The target is the alpha chain of phenylalanyl-tRNA synthetase from Amycolatopsis, possibly just one domain of it. The binder is a nanobody, and residues are numbered sequentially along each chain, not by an antibody scheme.

Target sequence: MSALPPVRRDLSIAVAAEDRAEDLGDRVRTALGEDADLVESVEIRHETPCAQLPQQALARLGAERHQKNLLVRLVLRPLDRTLSDAEANVLRDRAYAALHQGTEHQWSGSQPPQRKRGEAPGSRDSGFR

Starting nanobody: QVQLVESGGGLVQPGGSLRLSCAASRSLSSLFYMGWYRQAPGKERESVASHDSDGTTKYADSVKGRFTISRDNAKNTVYLQMNSLKPEDTAVYYCTTVPKPIFAESWGQGTQVTVSS

Computed backbone of the complex, before any changes:
């Protein structure tokens, strides 16, 4: 039970065609470790076979035609303090790294990193939202 | 989902010009990709021109040098300037987009271009 507002982040990922929502939730919670309790839900908002995406989108994802693209909503709900956008973005990026099976990461490379105070070295903030 | 509205189609003589417009329901900066496809009667749909969020444009070989894709961010509109039109350019032209973050491609309802002989 938390009176604190949730924070939502949408992720565009490539996964195996057979992957299901419960598999994704398990992967996120495993990847977030001690922070897994912040995860209220991992929801599939949209599912598209990668073969139906234009080549430029496949290249951006680093995805193959046999995979599928998911638009996933990560819902984070803290218990003891509000979660800043910067903190939510770090959690989003860790979830993305655990879920995305494509060879290209949308949030890397082109912007100066937004470093978050904490234990995670070298985390990068991306333009992906 | 992104709504797209094409306009600017019509009947034109060979050698003439038309400019197609595609108005998007979202800011162009929130879109990863916008493109133009066409489909002539009895033929498969084919890519004509595209641009992505980094400004890269691509054209089908059959239209290079005659067609130009451009955009007006203030109007959330992408244009296809079509010059030196040929009867072979007769088709329904569709605007398409892929948003950020990437998910399904959205399509407009199309606009007819007819180049009369």
């Amino acid at each position: 039970m938390s009176a604190l507002p949730p924070v939502r982040r949408d992720l565009s990922i490539a996964v195996a065609a057979e992957d299901r929502a419960e598999d994704l939730g398990d992967r996120v919670r495993t990847a977030l470790g001690e922070d897994a309790d912040l995860v209220e839900s991992v929801e599939i908002r949209h599912e598209t076979p990668c073969a139906q995406l234009p080549q430029q989108a496949l290249a951006r994802l680093g995805a193959e035609r046999h995979q599928k693209n998911l638009l996933v909503r990560l819902v984070l709900r803290p218990l003891d303090r509000t979660l800043s956008d910067a903190e939510a973005n770090v959690l989003r990026d860790r979830a993305y790294a655990a879920l995305h099976q494509g060879t290209e990461h949308q949030w890397s490379g082109s912007q100066p990193p937004q470093r978050k105070r904490g234990e995670a070295p070298g985390s990068r903030d991306s333009g992906f939202r | 989902q992104v709504q797209l509205v094409e306009s600017g189609g019509g009947l034109v003589q060979p050698g003439g010009s038309l400019r197609l417009s595609c108005a998007a329901s979202r800011s162009l900066s929130s879109l990863f990709y916008m493109g133009w496809y066409r489909q002539a009667p009895g033929k498969e749909r084919e890519s004509v021109a595209s641009h992505d969020s980094d400004g890269t444009t691509k054209y089908a070989d059959s239209v290079k040098g005659r067609f130009t894709i451009s955009r007006d961010n203030a109007k959330n509109t992408v244009y296809l300037q079509m010059n030196s039109l040929k009867p072979e350019d007769t088709a329904v032209y569709y605007c398409t987009t892929v948003p950020k973050p990437i998910f399904a491609e959205s399509w407009g309802q199309g606009t007819q271009v007819t180049v009369s002989s």

The site on the target includes a helical stretch bearing Gln56, Ala57, Arg60 and Leu61, a loop bearing Leu53 and Pro54, and strands bearing Ser12, His46, Thr48, Asn69 and Leu71.

All structures here are computed, and every verdict on binding is a prediction drawn from them, not a measurement. Each trial edits the parent sequence, meaning the best design so far, and is compared with it.

## Trial 1: Y33A

The binder's Tyr33, in CDR1, rests against the target's Pro54 and Gln56. Would Y33A make the binder better?

Result: Probably not; predicted binding is far worse, and the variant has no reliable pose. Aromatic rings stack well on proline, and alanine is probably too short to replace that surface.

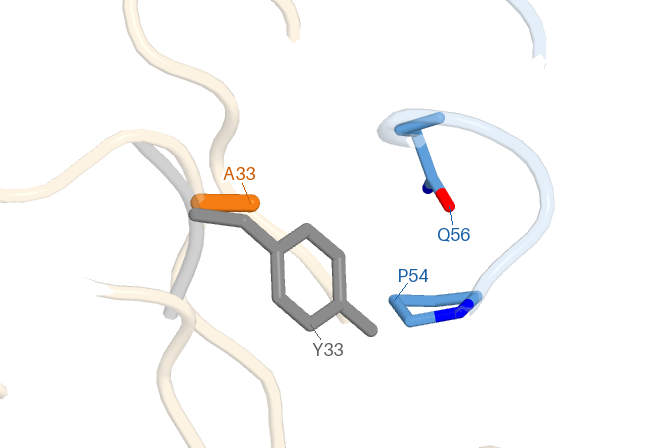
Y33A is laid onto the parent's pose near Pro54 and Gln56, with the old side chain gray, the new one orange and target residues blue. These views use one predicted model apiece and draw its polar contacts as dashes; the description keeps to bonds found in a majority of the models.

## Trial 2: V98Y

The binder's Val98, in CDR3, also lies against the target's Pro54. Is V98Y bad news for binding?

Result: Yes, it is predicted to be very bad news. No trustworthy arrangement of the complex emerges. The space beside Pro54 may fit a compact valine but not a long aromatic side chain.

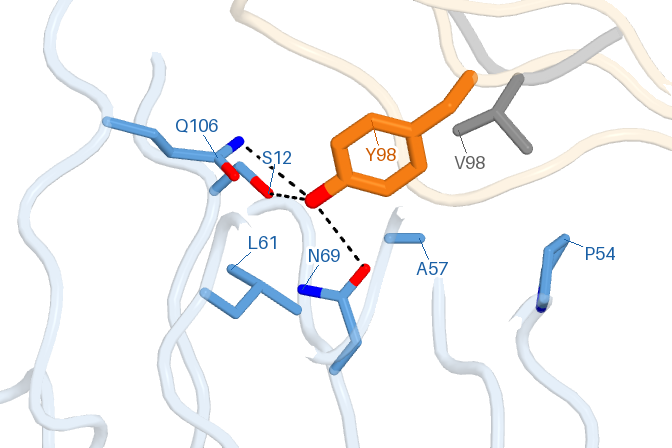
V98Y is shown with the target's Ser12, Pro54, Ala57 and Leu61.

## Trial 3: F32A

The binder's Phe32, in CDR1, covers Gln56, Ala57 and Arg60 on the target's helix. If we introduce F32A, should we expect improvement?

Result: No, expect a steep decline, with no dependable placement on the target. A phenyl ring can span alanine and the carbon stems of glutamine and arginine, so cutting it to a methyl group likely leaves that patch bare.

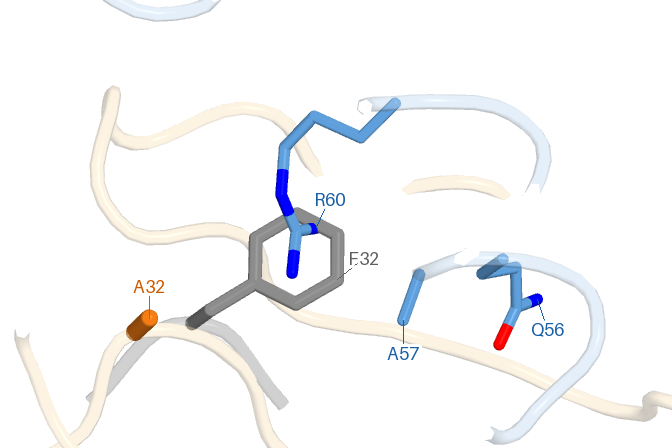
F32A is shown with the target's Gln56, Ala57 and Arg60.

## Trial 4: P101L

The binder's Pro101, in CDR3, touches the target's Ser12, Leu71 and Phe128. Should the P101L variant bind worse than the parent sequence?

Result: Yes, far worse in the prediction, and its pose is uncertain. Leucine is also nonpolar, but it is bulkier and does not restrain the backbone. Proline may be holding CDR3 in a shape that fits the target's strands.

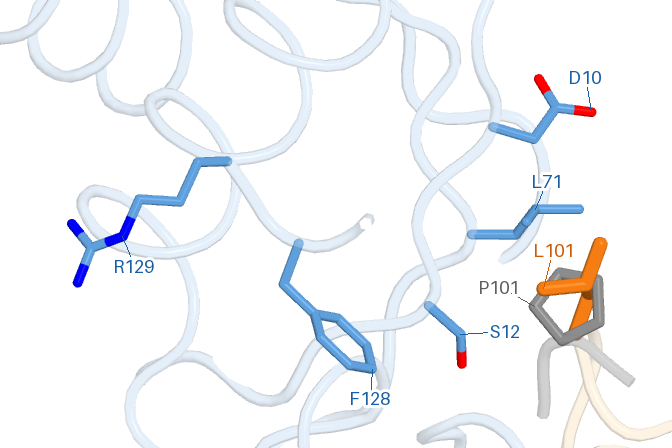
P101L is shown with the target's Ser12, Leu71 and Phe128.

## Trial 5: F32S, Y33R, I102Y

The binder's Phe32 and Tyr33 cover the target's helix and Pro54. Its Ile102, in CDR3, nestles against Ala57, Arg60 and Leu61 and makes a backbone hydrogen bond to Ser12. After F32S, Y33R and I102Y, does the binder hold the target more or less avidly?

Result: Much less avidly, the prediction suggests, with no convincing pose. CDR1 trades its rings for polar groups while position 102 gains bulk. Any of these could disturb the packing, and their effects cannot be separated.

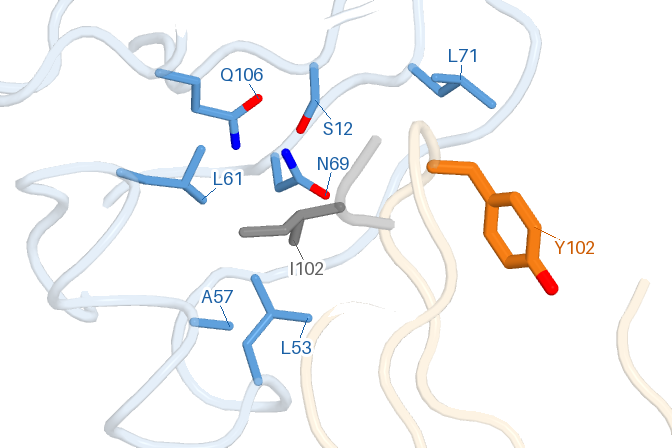
I102Y is laid onto the parent's pose near the target's Ser12, Ala57 and Leu61.

## Trial 6: F32L, S53D, F103L

The binder's Phe32 lies on the target's helix, its Ser53 in CDR2 grazes Arg60, and its Phe103 in CDR3 contacts His46 and Leu71. Is the variant with F32L, S53D and F103L a stronger or weaker binder than the parent sequence?

Result: It is predicted to be much weaker and finds no settled position. Aspartate could in principle pair with Arg60, but no net benefit appears. Losing the flat rings may be the cost, though no edit is tested alone.

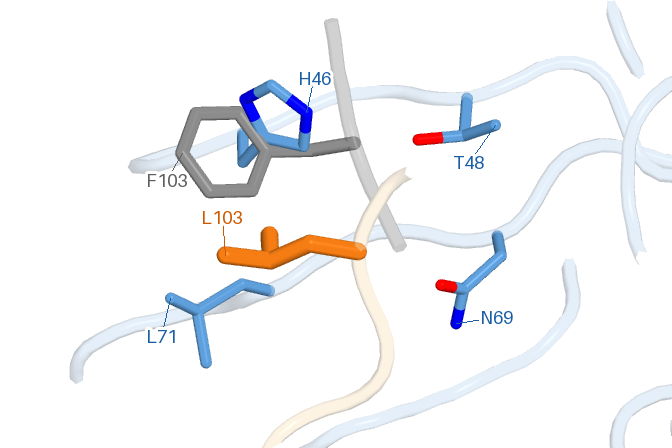
F103L is shown with the target's His46, Thr48, Asn69 and Leu71.

## Trial 7: F32Y

The binder's Phe32 presents its ring to the target's Gln56, Ala57 and Arg60. Would F32Y, which adds a hydroxyl, make the binder better?

Result: Probably not; modelled binding is far worse, and no credible pose remains. The hydroxyl may crowd its neighbors or be buried without a partner. Together with F32A, this suggests a close fit that tolerates neither trimming nor extension.

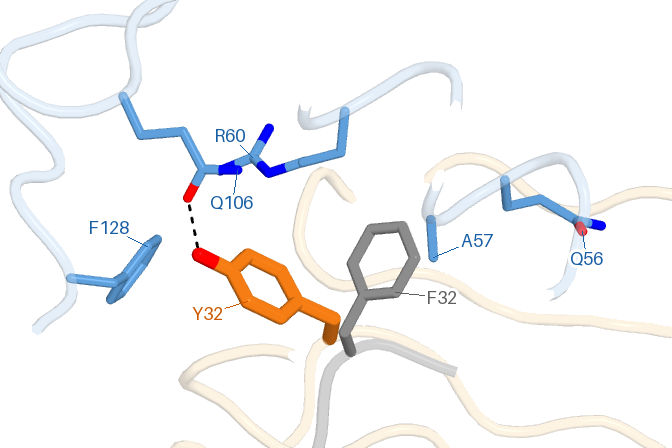
F32Y is shown with the target's Gln56, Ala57 and Arg60.

## Trial 8: P101V, F103A, E105P

In the binder's CDR3, Pro101 meets the target's Ser12, Leu71 and Phe128, Phe103 meets His46 and Leu71, and Glu105 meets Pro54. Are P101V, F103A and E105P together bad news for binding?

Result: Yes, the predicted loss is large, and the variant cannot be placed with confidence. Removing one proline and adding another could reshape the loop, while alanine gives up a ring. The blame cannot be assigned to one edit.

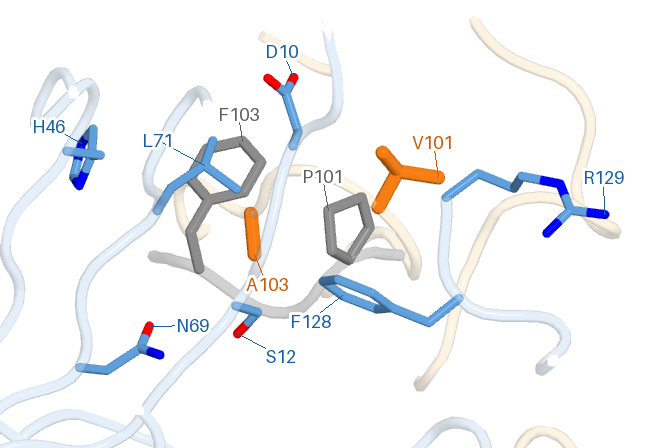
P101V and F103A are laid onto the parent's pose near the target's Ser12, His46, Leu71 and Phe128.

## Trial 9: I102K

The binder's Ile102 sits against the target's Ala57, Arg60 and Leu61, with its backbone hydrogen-bonded to Ser12. If we introduce I102K, should we expect improvement?

Result: No, expect a sharp decline and no reliable pose. Lysine would bring a positive charge into a largely nonpolar spot beside Arg60, which probably suits a branched hydrocarbon much better.

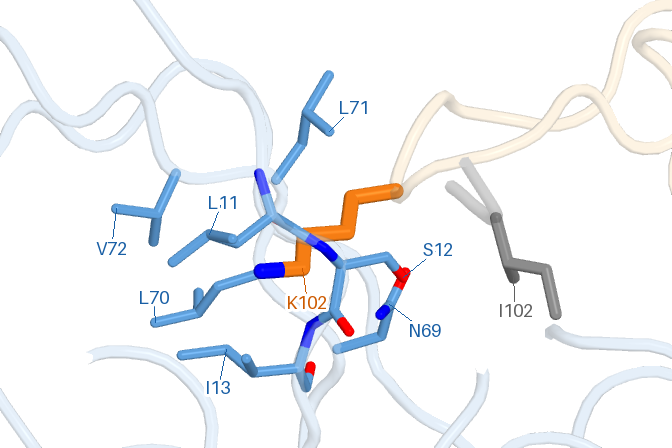
I102K is laid onto the parent's pose near the target's Ser12, Asn69 and Leu71.

## Trial 10: S50G, F103W, E105K

The binder's Ser50, in CDR2, hydrogen-bonds to the target's Gln56. Its Phe103 touches His46 and Leu71, and its Glu105 touches Pro54. Should the variant with S50G, F103W and E105K bind worse than the parent sequence?

Result: Yes, it is predicted to bind worse, and its position on the target is unclear. The loss of a hydroxyl, the larger ring and the reversed charge are all possible causes.

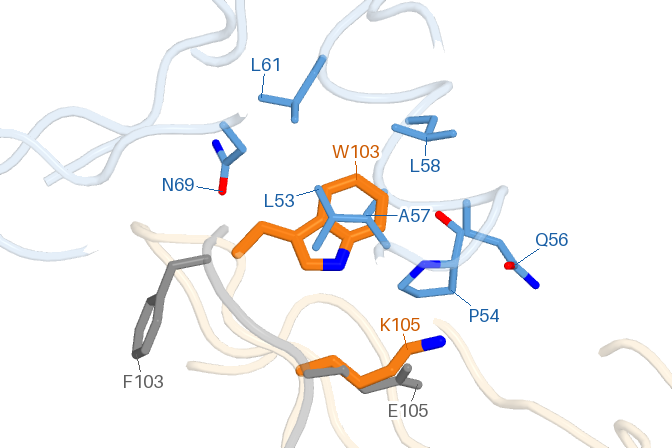
F103W and E105K are laid onto the parent's pose near the target's Leu53, Pro54, Leu61 and Asn69.

## Trial 11: S50T

The binder's Ser50 forms a hydrogen bond with the target's Gln56. After S50T, does the binder hold the target more or less avidly?

Result: Apparently neither; predicted binding is about the same, and the parent sequence keeps serine. Thr50 only brushes Gln56. The hydrogen bond thus seems dispensable, at least when another small residue fills the position.

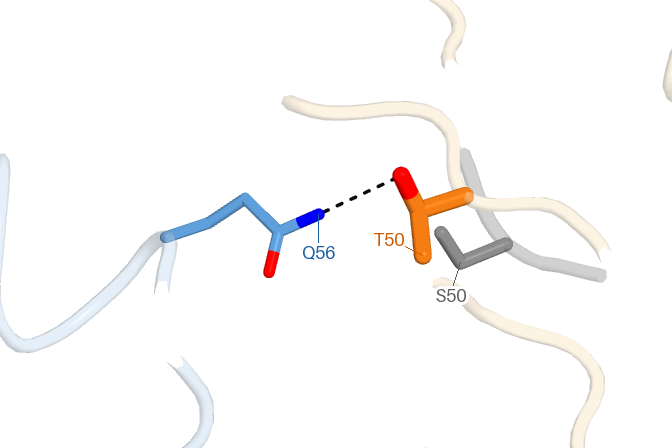
S50T is shown with the target's Gln56.

## Trial 12: D52L

The binder's Asp52, in CDR2, makes no lasting contact with the target. Is the D52L variant a stronger or weaker binder than the parent sequence?

Result: Stronger, by prediction, so D52L is carried forward. Leu52 settles against the target's Gln56, although the binder's Tyr33 loses its contact with Pro54. Replacing a charged group with a medium-sized nonpolar one probably helps bury the glutamine's side chain.

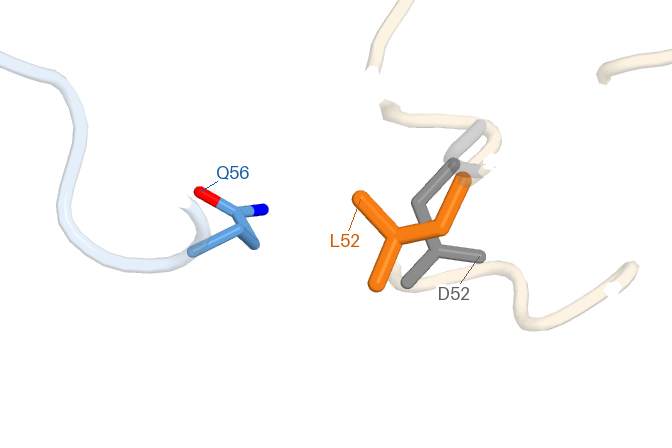
D52L is shown with the target's Gln56.

## Trial 13: E105I

The binder's Glu105 lies against the target's Pro54. Would E105I make the binder better?

Result: Probably, yes; the predicted gain is large, and E105I joins D52L in the parent sequence. Ile105 still contacts Pro54, and the binder's Tyr33 regains that contact, while its Pro101 no longer touches Leu71. Proline offers a carboxylate no hydrogen-bond donor, so a hydrocarbon is likely the better neighbor.

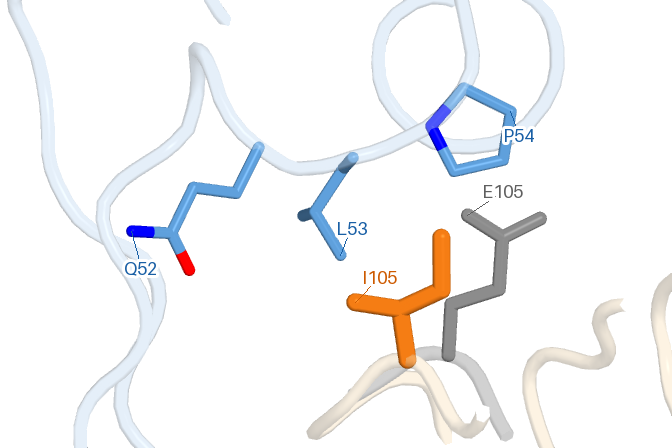
E105I is shown with the target's Gln52, Leu53 and Pro54.

## Trial 14: F32Y, S50Y, L52Q

The binder's Phe32, Ser50 and Leu52 all meet the target's Gln56, the serine through a hydrogen bond, and Phe32 also reaches Ala57 and Arg60. Are F32Y, S50Y and L52Q together bad news for binding?

Result: Yes, predicted binding falls a long way, with no dependable pose. F32Y was already damaging alone and may be enough to explain this. Crowding at position 50 and added polarity at position 52 could contribute.

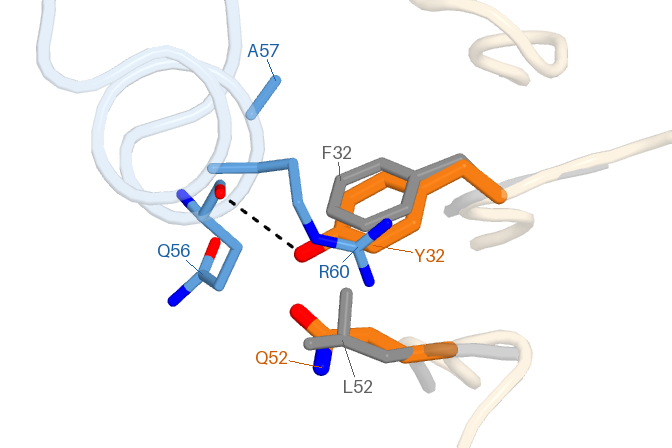
F32Y and L52Q are shown with the target's Gln56, Ala57 and Arg60.

## Trial 15: L52F

The binder's Leu52 rests on the target's Gln56. If we introduce L52F, should we expect improvement?

Result: No, expect a large decline. Phe52 still lies against Gln56, so the contacts do not explain the drop. A rigid ring may simply fit less well than leucine.

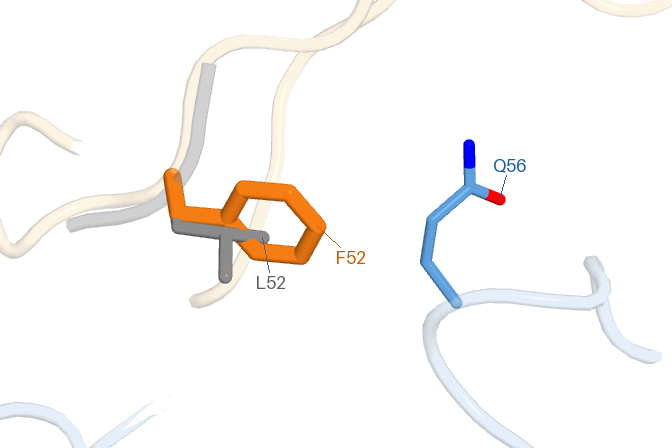
L52F is shown with the target's Gln56, with the parent laid onto the new pose.

## Trial 16: L52Y, F103V, I105Y

The binder's Leu52 contacts the target's Gln56, and its Ile105 contacts Pro54. In the current parent sequence, Phe103 touches His46 and Leu71 and makes backbone hydrogen bonds to His46 and Thr48. Should the variant with L52Y, F103V and I105Y bind worse than the parent sequence?

Result: Yes, far worse in the prediction, and the pose shifts. Tyr52 stays on Gln56, Val103 moves to Ser12 and Leu61 with a backbone hydrogen bond to Ser12, and Tyr105 spreads over Thr48, Leu53 and Pro54. The binder's Tyr37 gains hydrogen bonds to Gln56 and the Gln55 backbone, and its Val98 reaches Gln56.

However, Phe32 leaves Gln56 and Ala57, and Tyr33 leaves Pro54. The new contacts apparently cannot make up for those lost, though no single edit can be blamed.

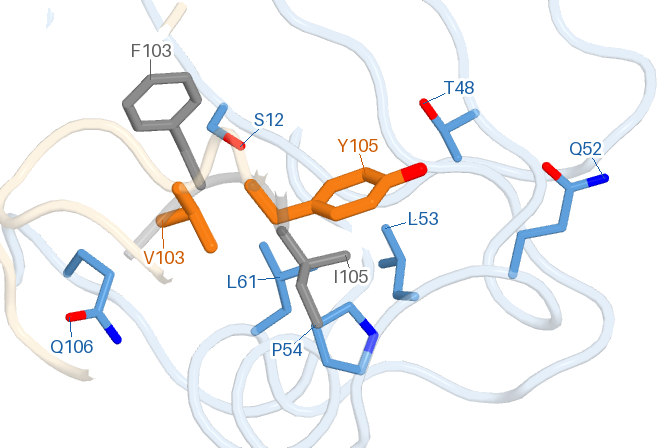
F103V and I105Y are shown near the target's Ser12, Thr48, Pro54 and Leu61, with the parent laid onto the new pose.

## Trial 17: K58S, F103H, A104G

The binder's Lys58, in CDR2, hydrogen-bonds to the target's Gln55. Its Phe103 lies on His46 and Leu71, with backbone hydrogen bonds to His46 and Thr48, while its Ala104 skims His46, Thr48, Leu53 and Asn69. After K58S, F103H and A104G, does the binder hold the target more or less avidly?

Result: More avidly, the prediction suggests, and all three edits are kept. Ser58 gives up the bond to Gln55 and only grazes Gln56. His103 keeps the ring contacts with His46 and Leu71 but not the backbone bonds, and the backbone of Gly104 now hydrogen-bonds to Thr48. Glycine may let the loop approach the strand more closely, but the gain belongs to the edits as a group.

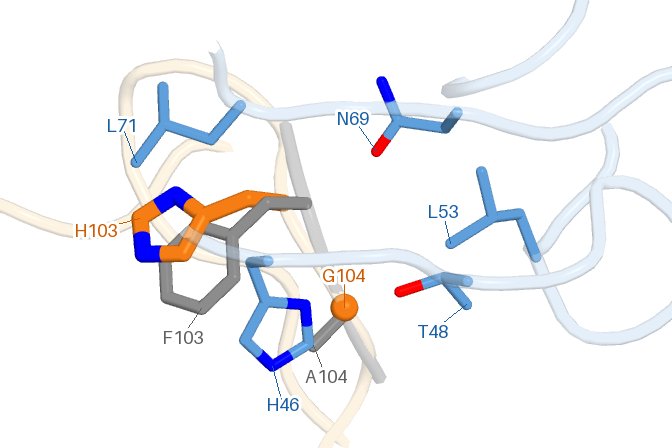
F103H and A104G are shown near the target's His46, Thr48 and Leu71, with the parent laid onto the new pose.

## The overall best

The best design carries D52L, K58S, F103H, A104G and E105I. It is predicted to bind far better than the starting nanobody, with a confidently modelled interface.

Final sequence: QVQLVESGGGLVQPGGSLRLSCAASRSLSSLFYMGWYRQAPGKERESVASHLSDGTTSYADSVKGRFTISRDNAKNTVYLQMNSLKPEDTAVYYCTTVPKPIHGISWGQGTQVTVSS

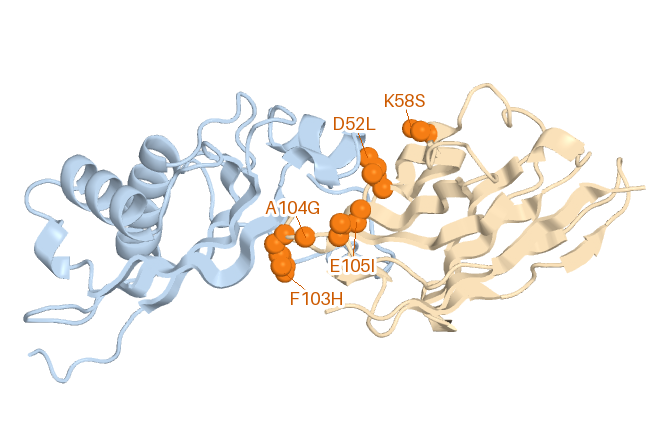
The whole final complex is shown with the target pale blue, the binder pale orange and the side chains that differ from the start as orange spheres.

## What this target wants

The predictions favor closely fitted, mostly nonpolar cover over the target's Pro54 and the adjoining helix. Around Pro54, that means the binder's aromatic Tyr33, compact Val98 and isoleucine in place of glutamate at 105. Along the helix, it means Phe32 across Gln56, Ala57 and Arg60, Leu52 on Gln56, and Ile102 against Ala57, Arg60 and Leu61. Position 50 accepts either serine or threonine.

On the strands, they favor Pro101 beside Ser12, with backbone hydrogen bonds from binder positions 102 and 104 to Ser12 and Thr48. A modest ring at 103 appears to suit His46 and Leu71, although His103, Gly104 and Ser58 are supported only as a set.

The predictions argue against trimming the rings at 32 or 33, adding a hydroxyl to Phe32, putting an aromatic ring at 52 or 98, swapping Pro101 for leucine, or placing a positive charge at 102. Extra bulk and new contacts appear worthwhile only when the existing fit over Pro54 and the helix is largely preserved.